The target is the bacterial oxalurate catabolism protein HpxZ.

Target sequence: MIAPGDIDAPEVLAELAAIFRDYERALMDNDVAALNRYFWADARVTRYGIADRQWGIDELVAYRAATPAPNFTRSLHHLRLHAFGPDLAVAQVEFLRSDTPLRGFQTQTWARLPEGWRIVAAHVSMIAFEDKA

Starting nanobody, numbered sequentially along the chain: QVQLQESGGGLVQAGGSLRLSCAASGSISSIYLMGWYRQAPGKQRELVAHSLSTGTTKYADSVKGRFTISRDNAKNTVYLQMNSLKPEDTAVYYCNAEVFLPGKGIKEYWGQGTQVTVSS

Predicted complex (target, then binder):
Amino acid sequence: MIAPGDIDAPEVLAELAAIFRDYERALMDNDVAALNRYFWADARVTRYGIADRQWGIDELVAYRAATPAPNFTRSLHHLRLHAFGPDLAVAQVEFLRSDTPLRGFQTQTWARLPEGWRIVAAHVSMIAFEDKA
Amino acid sequence: QVQLQESGGGLVQAGGSLRLSCAASGSISSIYLMGWYRQAPGKQRELVAHSLSTGTTKYADSVKGRFTISRDNAKNTVYLQMNSLKPEDTAVYYCNAEVFLPGKGIKEYWGQGTQVTVSS
């Protein structure tokens, strides 16, 4: 049972914020090795993308190898990080790309495994959405 | 709350070296990124270098190979070692820190700036 005092520990959130920032760098640089390393190396990992789906690390590795480098920029908005104990976290962010009026929504579930923090599940969508605030 | 105190700026001849220091105090366990920006007169503030708490660093292309960012965790201090200085490195250098606050998102903190002047 996770006690309230074990939710959002500052040092755990700082760890996650640093990892999330580096994930964004890796994505925009198309750093395939770093992107693959951030995902759980297991058949049970999942990614639901904007127009695709990967089940298991082999499909993720193939997806990253086949995906061209971004030819757009993106800005991040409304970053939400929550840690539930020292080893489980959710990261959510909205993004805007320079090449479309659609707004992106990204959710990642992170787990601290023996090899470090890894994404165990990811979901990304883009929809027509107007942020009034 | 995070407070940042810079030191180490000054006047130096081209080809020389300086080391900037930035000491952090306050809620320092929440800091996930520390770095240096610079602003020359009439120009926009630009990133020079930053260091993530994970150890990953980033440098502006104009300073790669000449500048090195490092940390001394015992002193809660980040350093910028600037070698092979050029007149175009002349600027006010600002220490920067980023924290993540639940419910508020990313919060940035800035030092007051320290002048670096490189004479030809």

All structures and binding effects here are computed, and none has been checked by experiment.

Trial 1 changes the nanobody's Ser53 to Asn and Lys107 to Gln, for a large predicted loss. Ser53, in CDR2, only grazes the target's Ala14 and Ala18, while Lys107, in CDR3, has no lasting contact. The variant has no reliable modeled position on the target, so the contacts cannot tell us which change is responsible.

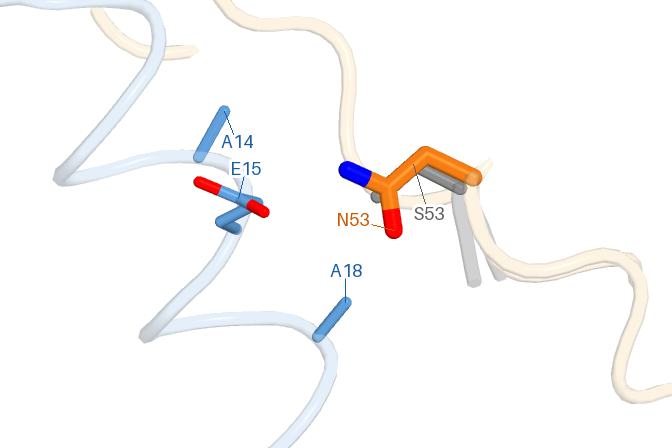
Ser53 to Asn near target Ala14, Glu15 and Ala18, with the old side chain gray, the new one orange and target residues blue. Here and below, any dashes link polar atoms that lie close in one sampled model; a bond that most other predictions lack is treated as absent in the text.

Trial 2 changes the starting design's Leu52 to Phe, Thr56 to Val and Gly105 to Asn. The predicted loss is large. Leu52 in CDR2 lies against Ala18, Arg21 and Asp22 on a target helix, while Thr56 and Gly105 just brush the target's Asp22 and Leu79. A rigid ring may fit that helix less well than leucine, but the new complex is too uncertain to show it.

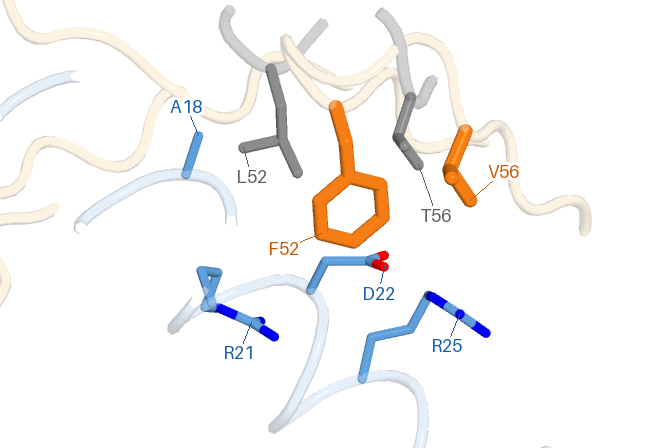
Leu52 to Phe and Thr56 to Val beside target Ala18, Arg21, Asp22 and Arg25.

In trial 3, Ser30 to Gly and Tyr32 to Arg, both in CDR1, bring a large predicted loss. Ser30 lightly touches the target's Pro10 and Ala14, and Tyr32 covers Ala14, Ala17 and Ala18. The variant cannot be placed with confidence. Arginine plausibly suits this patch poorly, since the alanines offer its charge no partner and the target's Arg21 is close by.

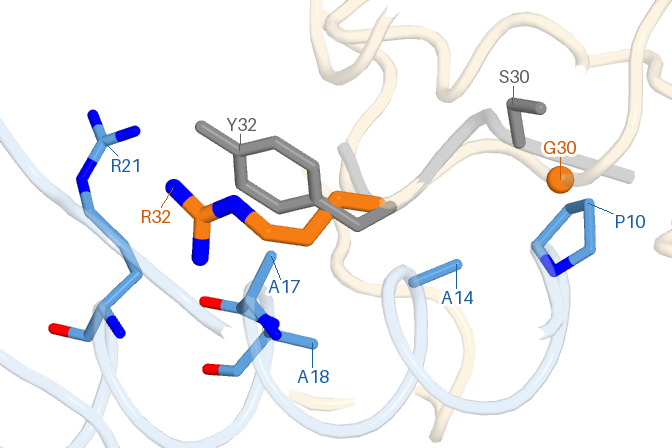
Tyr32 to Arg and Ser30 to Gly near target Pro10, Ala14, Ala17, Ala18 and Arg21.

Trial 4 changes Ser29 to Leu alone, and the result is a large predicted loss. This CDR1 serine only skims the target's Pro10, Glu11 and Ala14, yet with leucine there is no dependable arrangement of the two proteins. Such light contacts don't explain so big an effect.

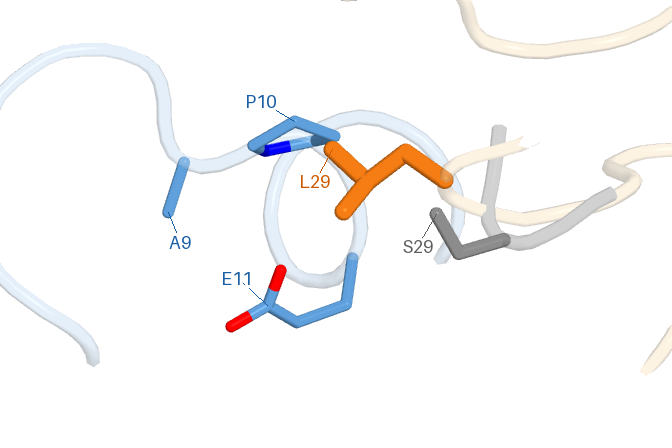
Ser29 to Leu beside target Ala9, Pro10 and Glu11.

Trial 5 combines Ser29 to Asn, Leu33 to Glu and Gly105 to Pro, giving a large predicted loss. The original residues sit at the margins, near the target's Pro10, Arg21 and Leu79 respectively. Glutamate could in principle pair with Arg21, but no trustworthy complex emerges. Proline in place of flexible glycine may also strain CDR3.

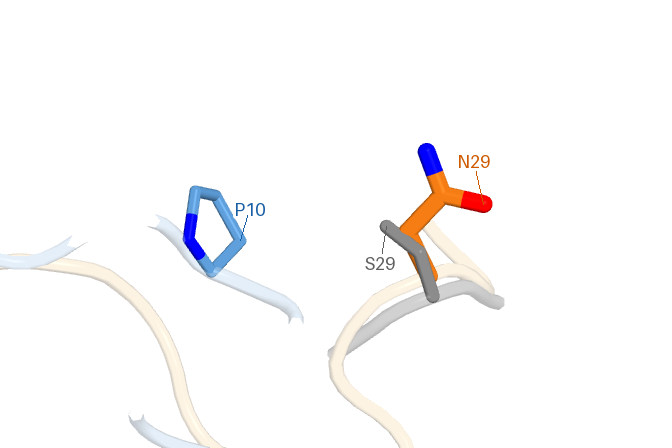
Ser29 to Asn next to target Pro10.

Trial 6 changes Phe100 to Tyr and Gly103 to Glu in CDR3, for a predicted gain. Phe100 rests against the target's Leu13, Leu79, Arg80 and Leu81, a largely hydrophobic patch. Tyrosine keeps that packing and adds a hydrogen bond to the backbone of Leu81. Neither residue at 103 makes a steady contact, so tyrosine is the likelier contributor, although it is not tested alone. Both changes carry forward into the best design so far.

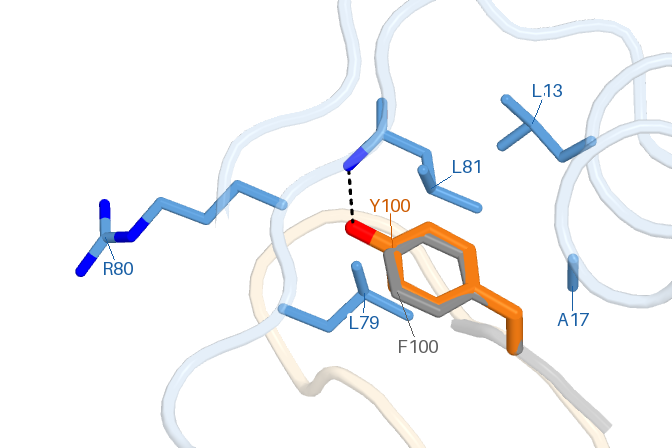
Phe100 to Tyr among target Leu13, Ala17, Leu79, Arg80 and Leu81.

Trial 7 adds Ile31 to Arg, Tyr32 to Trp and Leu52 to Asp to that design. A large predicted loss follows. Ile31 barely reaches the target's Ala14, but Tyr32 covers the alanine patch and Leu52 meets Ala18 and Arg21. The variant's placement is unresolved. Tryptophan may crowd the helix, and short, charged aspartate would give up leucine's nonpolar surface.

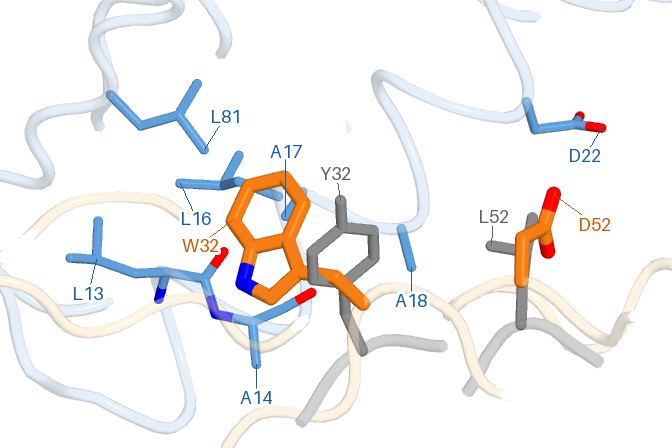
Tyr32 to Trp and Leu52 to Asp near target Ala14, Ala17, Ala18 and Asp22.

For trial 8, the changes are Ser30 to Arg and Gly105 to Ser, and the predicted loss is large. Ser30 has only a glancing contact with the target's Pro10 and Ala14, as does Gly105 with Leu79. Both replacements need more room, which may be scarce here, but there is no credible bound structure to confirm that.

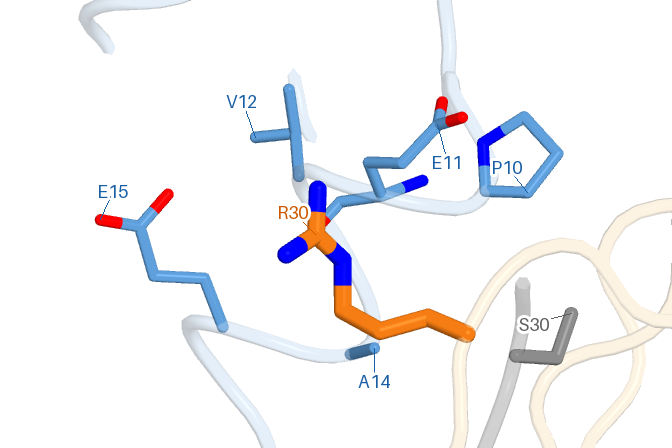
Ser30 to Arg near target Pro10, Glu11, Ala14 and Glu15.

Trial 9 pairs Tyr32 to Trp with Glu98 to Asp, producing a large predicted loss. Glu98 in CDR3 forms a salt bridge with the target's Arg21. Aspartate keeps the charge but is one carbon shorter and may not reach. Tryptophan again puts extra bulk over the target's alanines, and with the complex poorly defined, either change could be the cause.

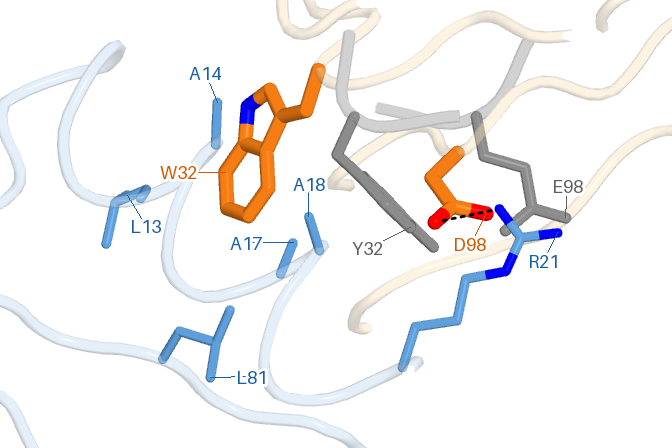
Tyr32 to Trp and Glu98 to Asp near target Ala14, Ala17, Ala18 and Arg21.

Trial 10 changes only Ser29 to Ile and yields a predicted gain. In the best design so far, serine sits against the target's Glu11. Isoleucine keeps that contact and adds Pro10, whose ring is a good nonpolar partner. Hydrophobicity alone is an incomplete explanation, given leucine's result in trial 4. Isoleucine's branch close to the backbone may fit better, or the CDR3 changes adopted since then may matter. Ile29 is kept.

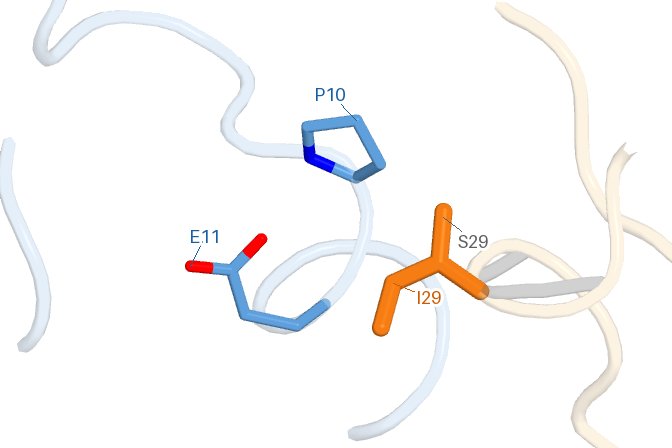
Ser29 to Ile beside target Pro10 and Glu11.

Trial 11 makes the changes Ser30 to Ala, Tyr32 to Pro and Thr54 to Tyr, with a large predicted loss. Ala30 settles against the target's Ala14, Pro32 meets Ala17 and Arg21 instead of the three alanines, and Tyr54 presses on Ala18 and Ile19, which threonine only brushed. Elsewhere, Ile29 trades the target's Glu11 for Leu13, Leu52 leaves Ala18, and Tyr100 loses a hydrogen bond it makes to the Leu79 backbone in the best design so far. The new packing seems to come at the expense of the overall fit.

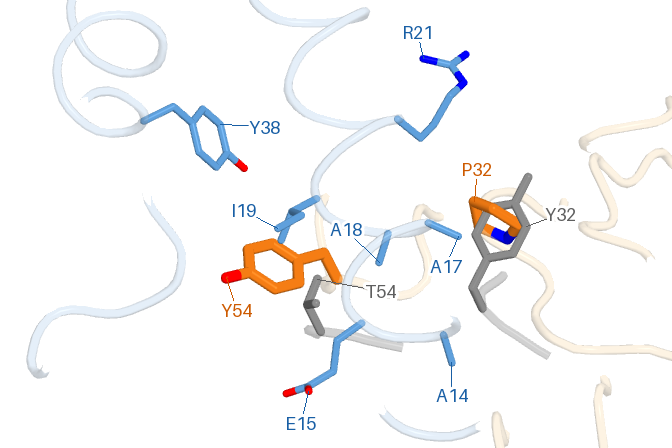
Tyr32 to Pro and Thr54 to Tyr near target Ala14, Ala17, Ala18, Ile19 and Arg21.

In trial 12, Ile106 to Val and Glu108 to Asn give a large predicted loss. Ile106 in CDR3 leans on Leu79 in a target loop, while Glu108 has no consistent partner on the target. Valine is one carbon smaller and might loosen that hydrophobic contact, though the modeling settles on no clear complex.

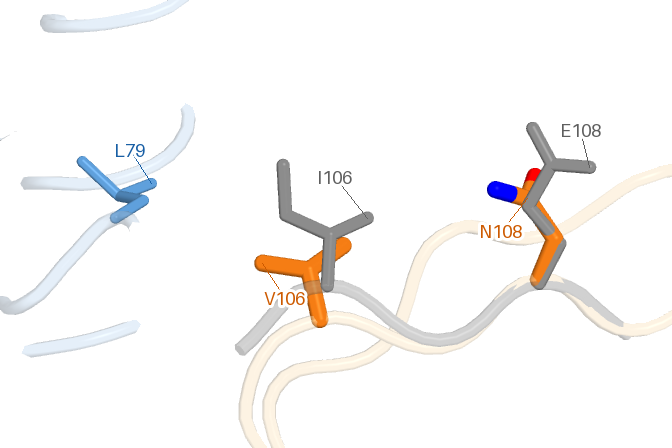
Ile106 to Val and Glu108 to Asn, with target Leu79 shown.

Trial 13 tests Leu52 to Phe by itself, and the outcome is a predicted loss. Leucine contacts the target's Ala18 and Arg21, whereas the ring lies farther along the helix, on Arg21, Asp22 and Arg25. The nanobody's Lys58 gains contact with Arg25 and a salt bridge to Asp29, and Tyr32 picks up Arg21. However, Tyr32 loses Ala14, Ile29 loses Glu11, and Tyr100 loses its hydrogen bond to the Leu79 backbone. The ring appears to shift the nanobody, and even a new salt bridge does not make up for what is lost.

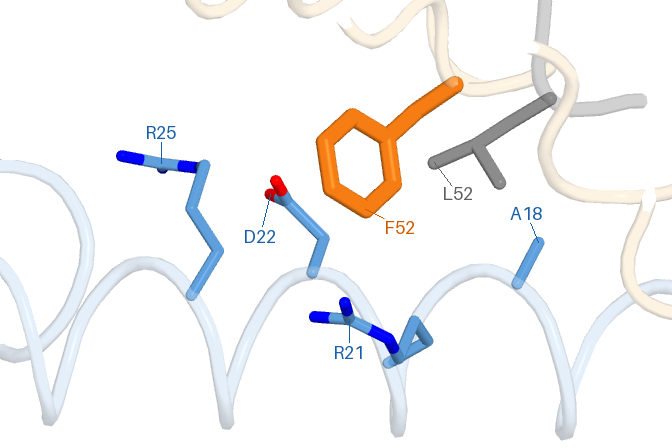
Leu52 to Phe along target Ala18, Arg21, Asp22 and Arg25.

Trial 14 changes Ile29 to Ser and Tyr100 to Phe, for a predicted loss. Serine only grazes the target's Pro10 and Glu11, where isoleucine packs. Phenylalanine touches the same residues as tyrosine but lacks its hydrogen bonds to the backbone of the target's Leu79 and Leu81. This fits a useful role for the hydroxyl, although losing Ile29 could account for the result too.

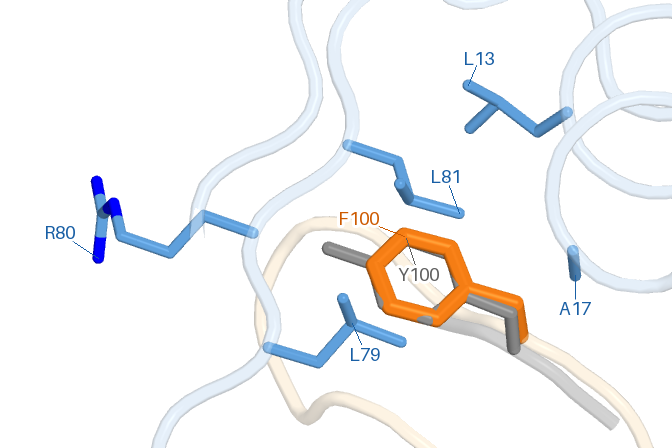
Tyr100 to Phe among target Leu13, Ala17, Leu79, Arg80 and Leu81.

Trial 15 brings together Ser30 to Asp, Leu33 to Ile and Thr54 to Phe. They cause a large predicted loss. The original contacts are all faint: Ser30 with the target's Pro10 and Ala14, Leu33 with Arg21, and Thr54 with Glu15, Ala18 and Ile19. No convincing complex forms in the model. As in trial 11, a ring at 54 may be too bulky, but neither trial isolates it.

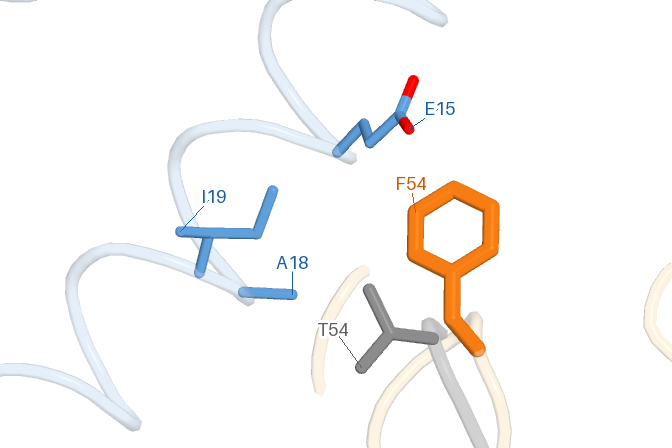
Thr54 to Phe near target Glu15, Ala18 and Ile19.

With Ser30 to Thr, Leu52 to Glu and Pro102 to Val, trial 16 shows a large predicted loss. Ser30 is peripheral, but Leu52 lies on the target's Ala18 and Arg21, and Pro102 on Leu13. Where the variant sits is unclear. Glutamate would put a negative charge near the target's Asp22, and removing proline may loosen CDR3.

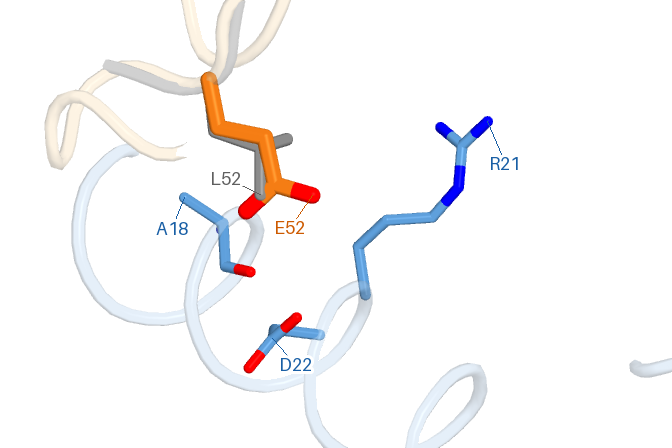
Leu52 to Glu near target Ala18, Arg21 and Asp22.

Trial 17 changes Tyr32 to Leu, Thr56 to Asn and Lys107 to Gln, giving a predicted gain. Leu32 packs on the target's Ala17 and Arg21 in place of tyrosine's three alanines. Asn56 meets Arg25, where threonine only skimmed Asp22, and position 107 still has no steady contact. Ser30 now rests on the target's Ala14, Leu52 exchanges Ala18 for Arg25, and Thr54 hydrogen bonds to Asp22, while Ile29 gives up Glu11 and Tyr100 gives up Leu13.

The smaller leucine may let the nanobody reseat along the helix. Pro32 reaches the same target residues in trial 11 within a predicted loss, though, so those contacts alone are not enough, and no single change can take the credit. All three are kept in the best design so far.

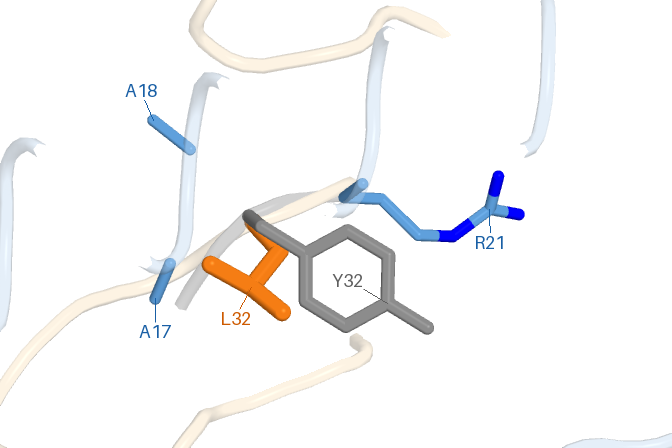
Tyr32 to Leu beside target Ala17, Ala18 and Arg21.

Trial 18 changes Leu32 to Tyr, Asn56 to Ser and Tyr100 to Phe, and the predicted loss is large. This alters the contacts of Leu32 with the target's Ala17 and Arg21, Asn56 with Arg25, and Tyr100 with Ala17, Leu79 and Leu81. The variant has no well-supported position. Since Tyr32 and Phe100 coexist in the starting design, their effect probably depends on the rest of the sequence, or serine may be too short at 56.

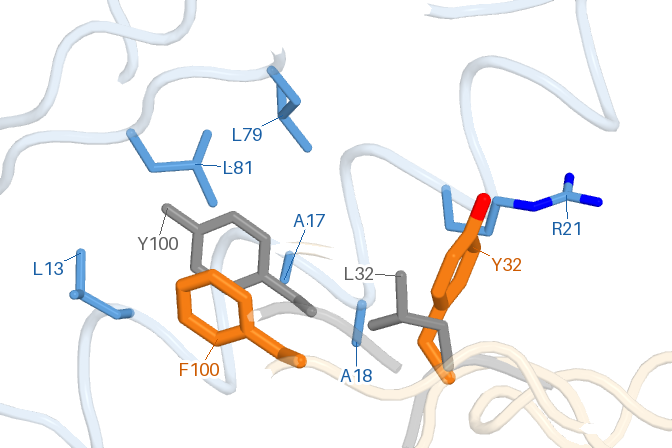
Tyr100 to Phe and Leu32 to Tyr near target Leu13, Ala17, Ala18, Arg21, Leu79 and Leu81.

The best design overall comes from trial 17 and differs from the start by Ile29, Leu32, Asn56, Tyr100, Glu103 and Gln107. It is a large predicted gain over the starting nanobody, with a confidently modeled interface.

Final sequence: QVQLQESGGGLVQAGGSLRLSCAASGSIISILLMGWYRQAPGKQRELVAHSLSTGNTKYADSVKGRFTISRDNAKNTVYLQMNSLKPEDTAVYYCNAEVYLPEKGIQEYWGQGTQVTVSS

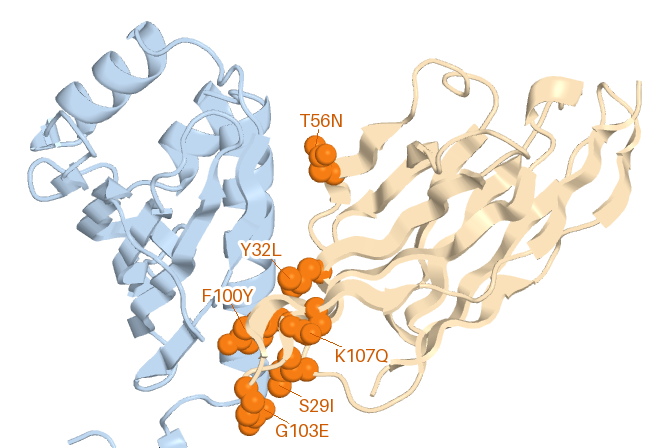
The whole final complex, with the target pale blue, the nanobody pale orange and side chains that differ from the start as orange spheres.

For this target, the predictions favor a binder that covers the helical surface from Pro10 to Arg25 and the neighboring Leu79 and Leu81. On the nanobody, that means isoleucine at 29 for the target's Pro10, a small serine at 30 for Ala14, and leucines at 32 and 52 around Arg21. Glu98 supplies the salt bridge to Arg21, while the compact polar Thr54 and Asn56 meet Asp22 and Arg25. The target's leucines are covered by Tyr100 and Ile106. Tyrosine is favored at 100, although its backbone hydrogen bonds are not evident in the final model.

The clearest things to avoid are Phe52 and, at least in the starting sequence, Leu29, each a predicted loss on its own. The evidence is weaker, coming only from combined changes, against tryptophan or arginine at 32, acidic residues at 52, rings at 54, shorter side chains at 98 or 106, and replacing Gly105. Across the helix, the predictions generally favor modest, well-fitting side chains over added bulk.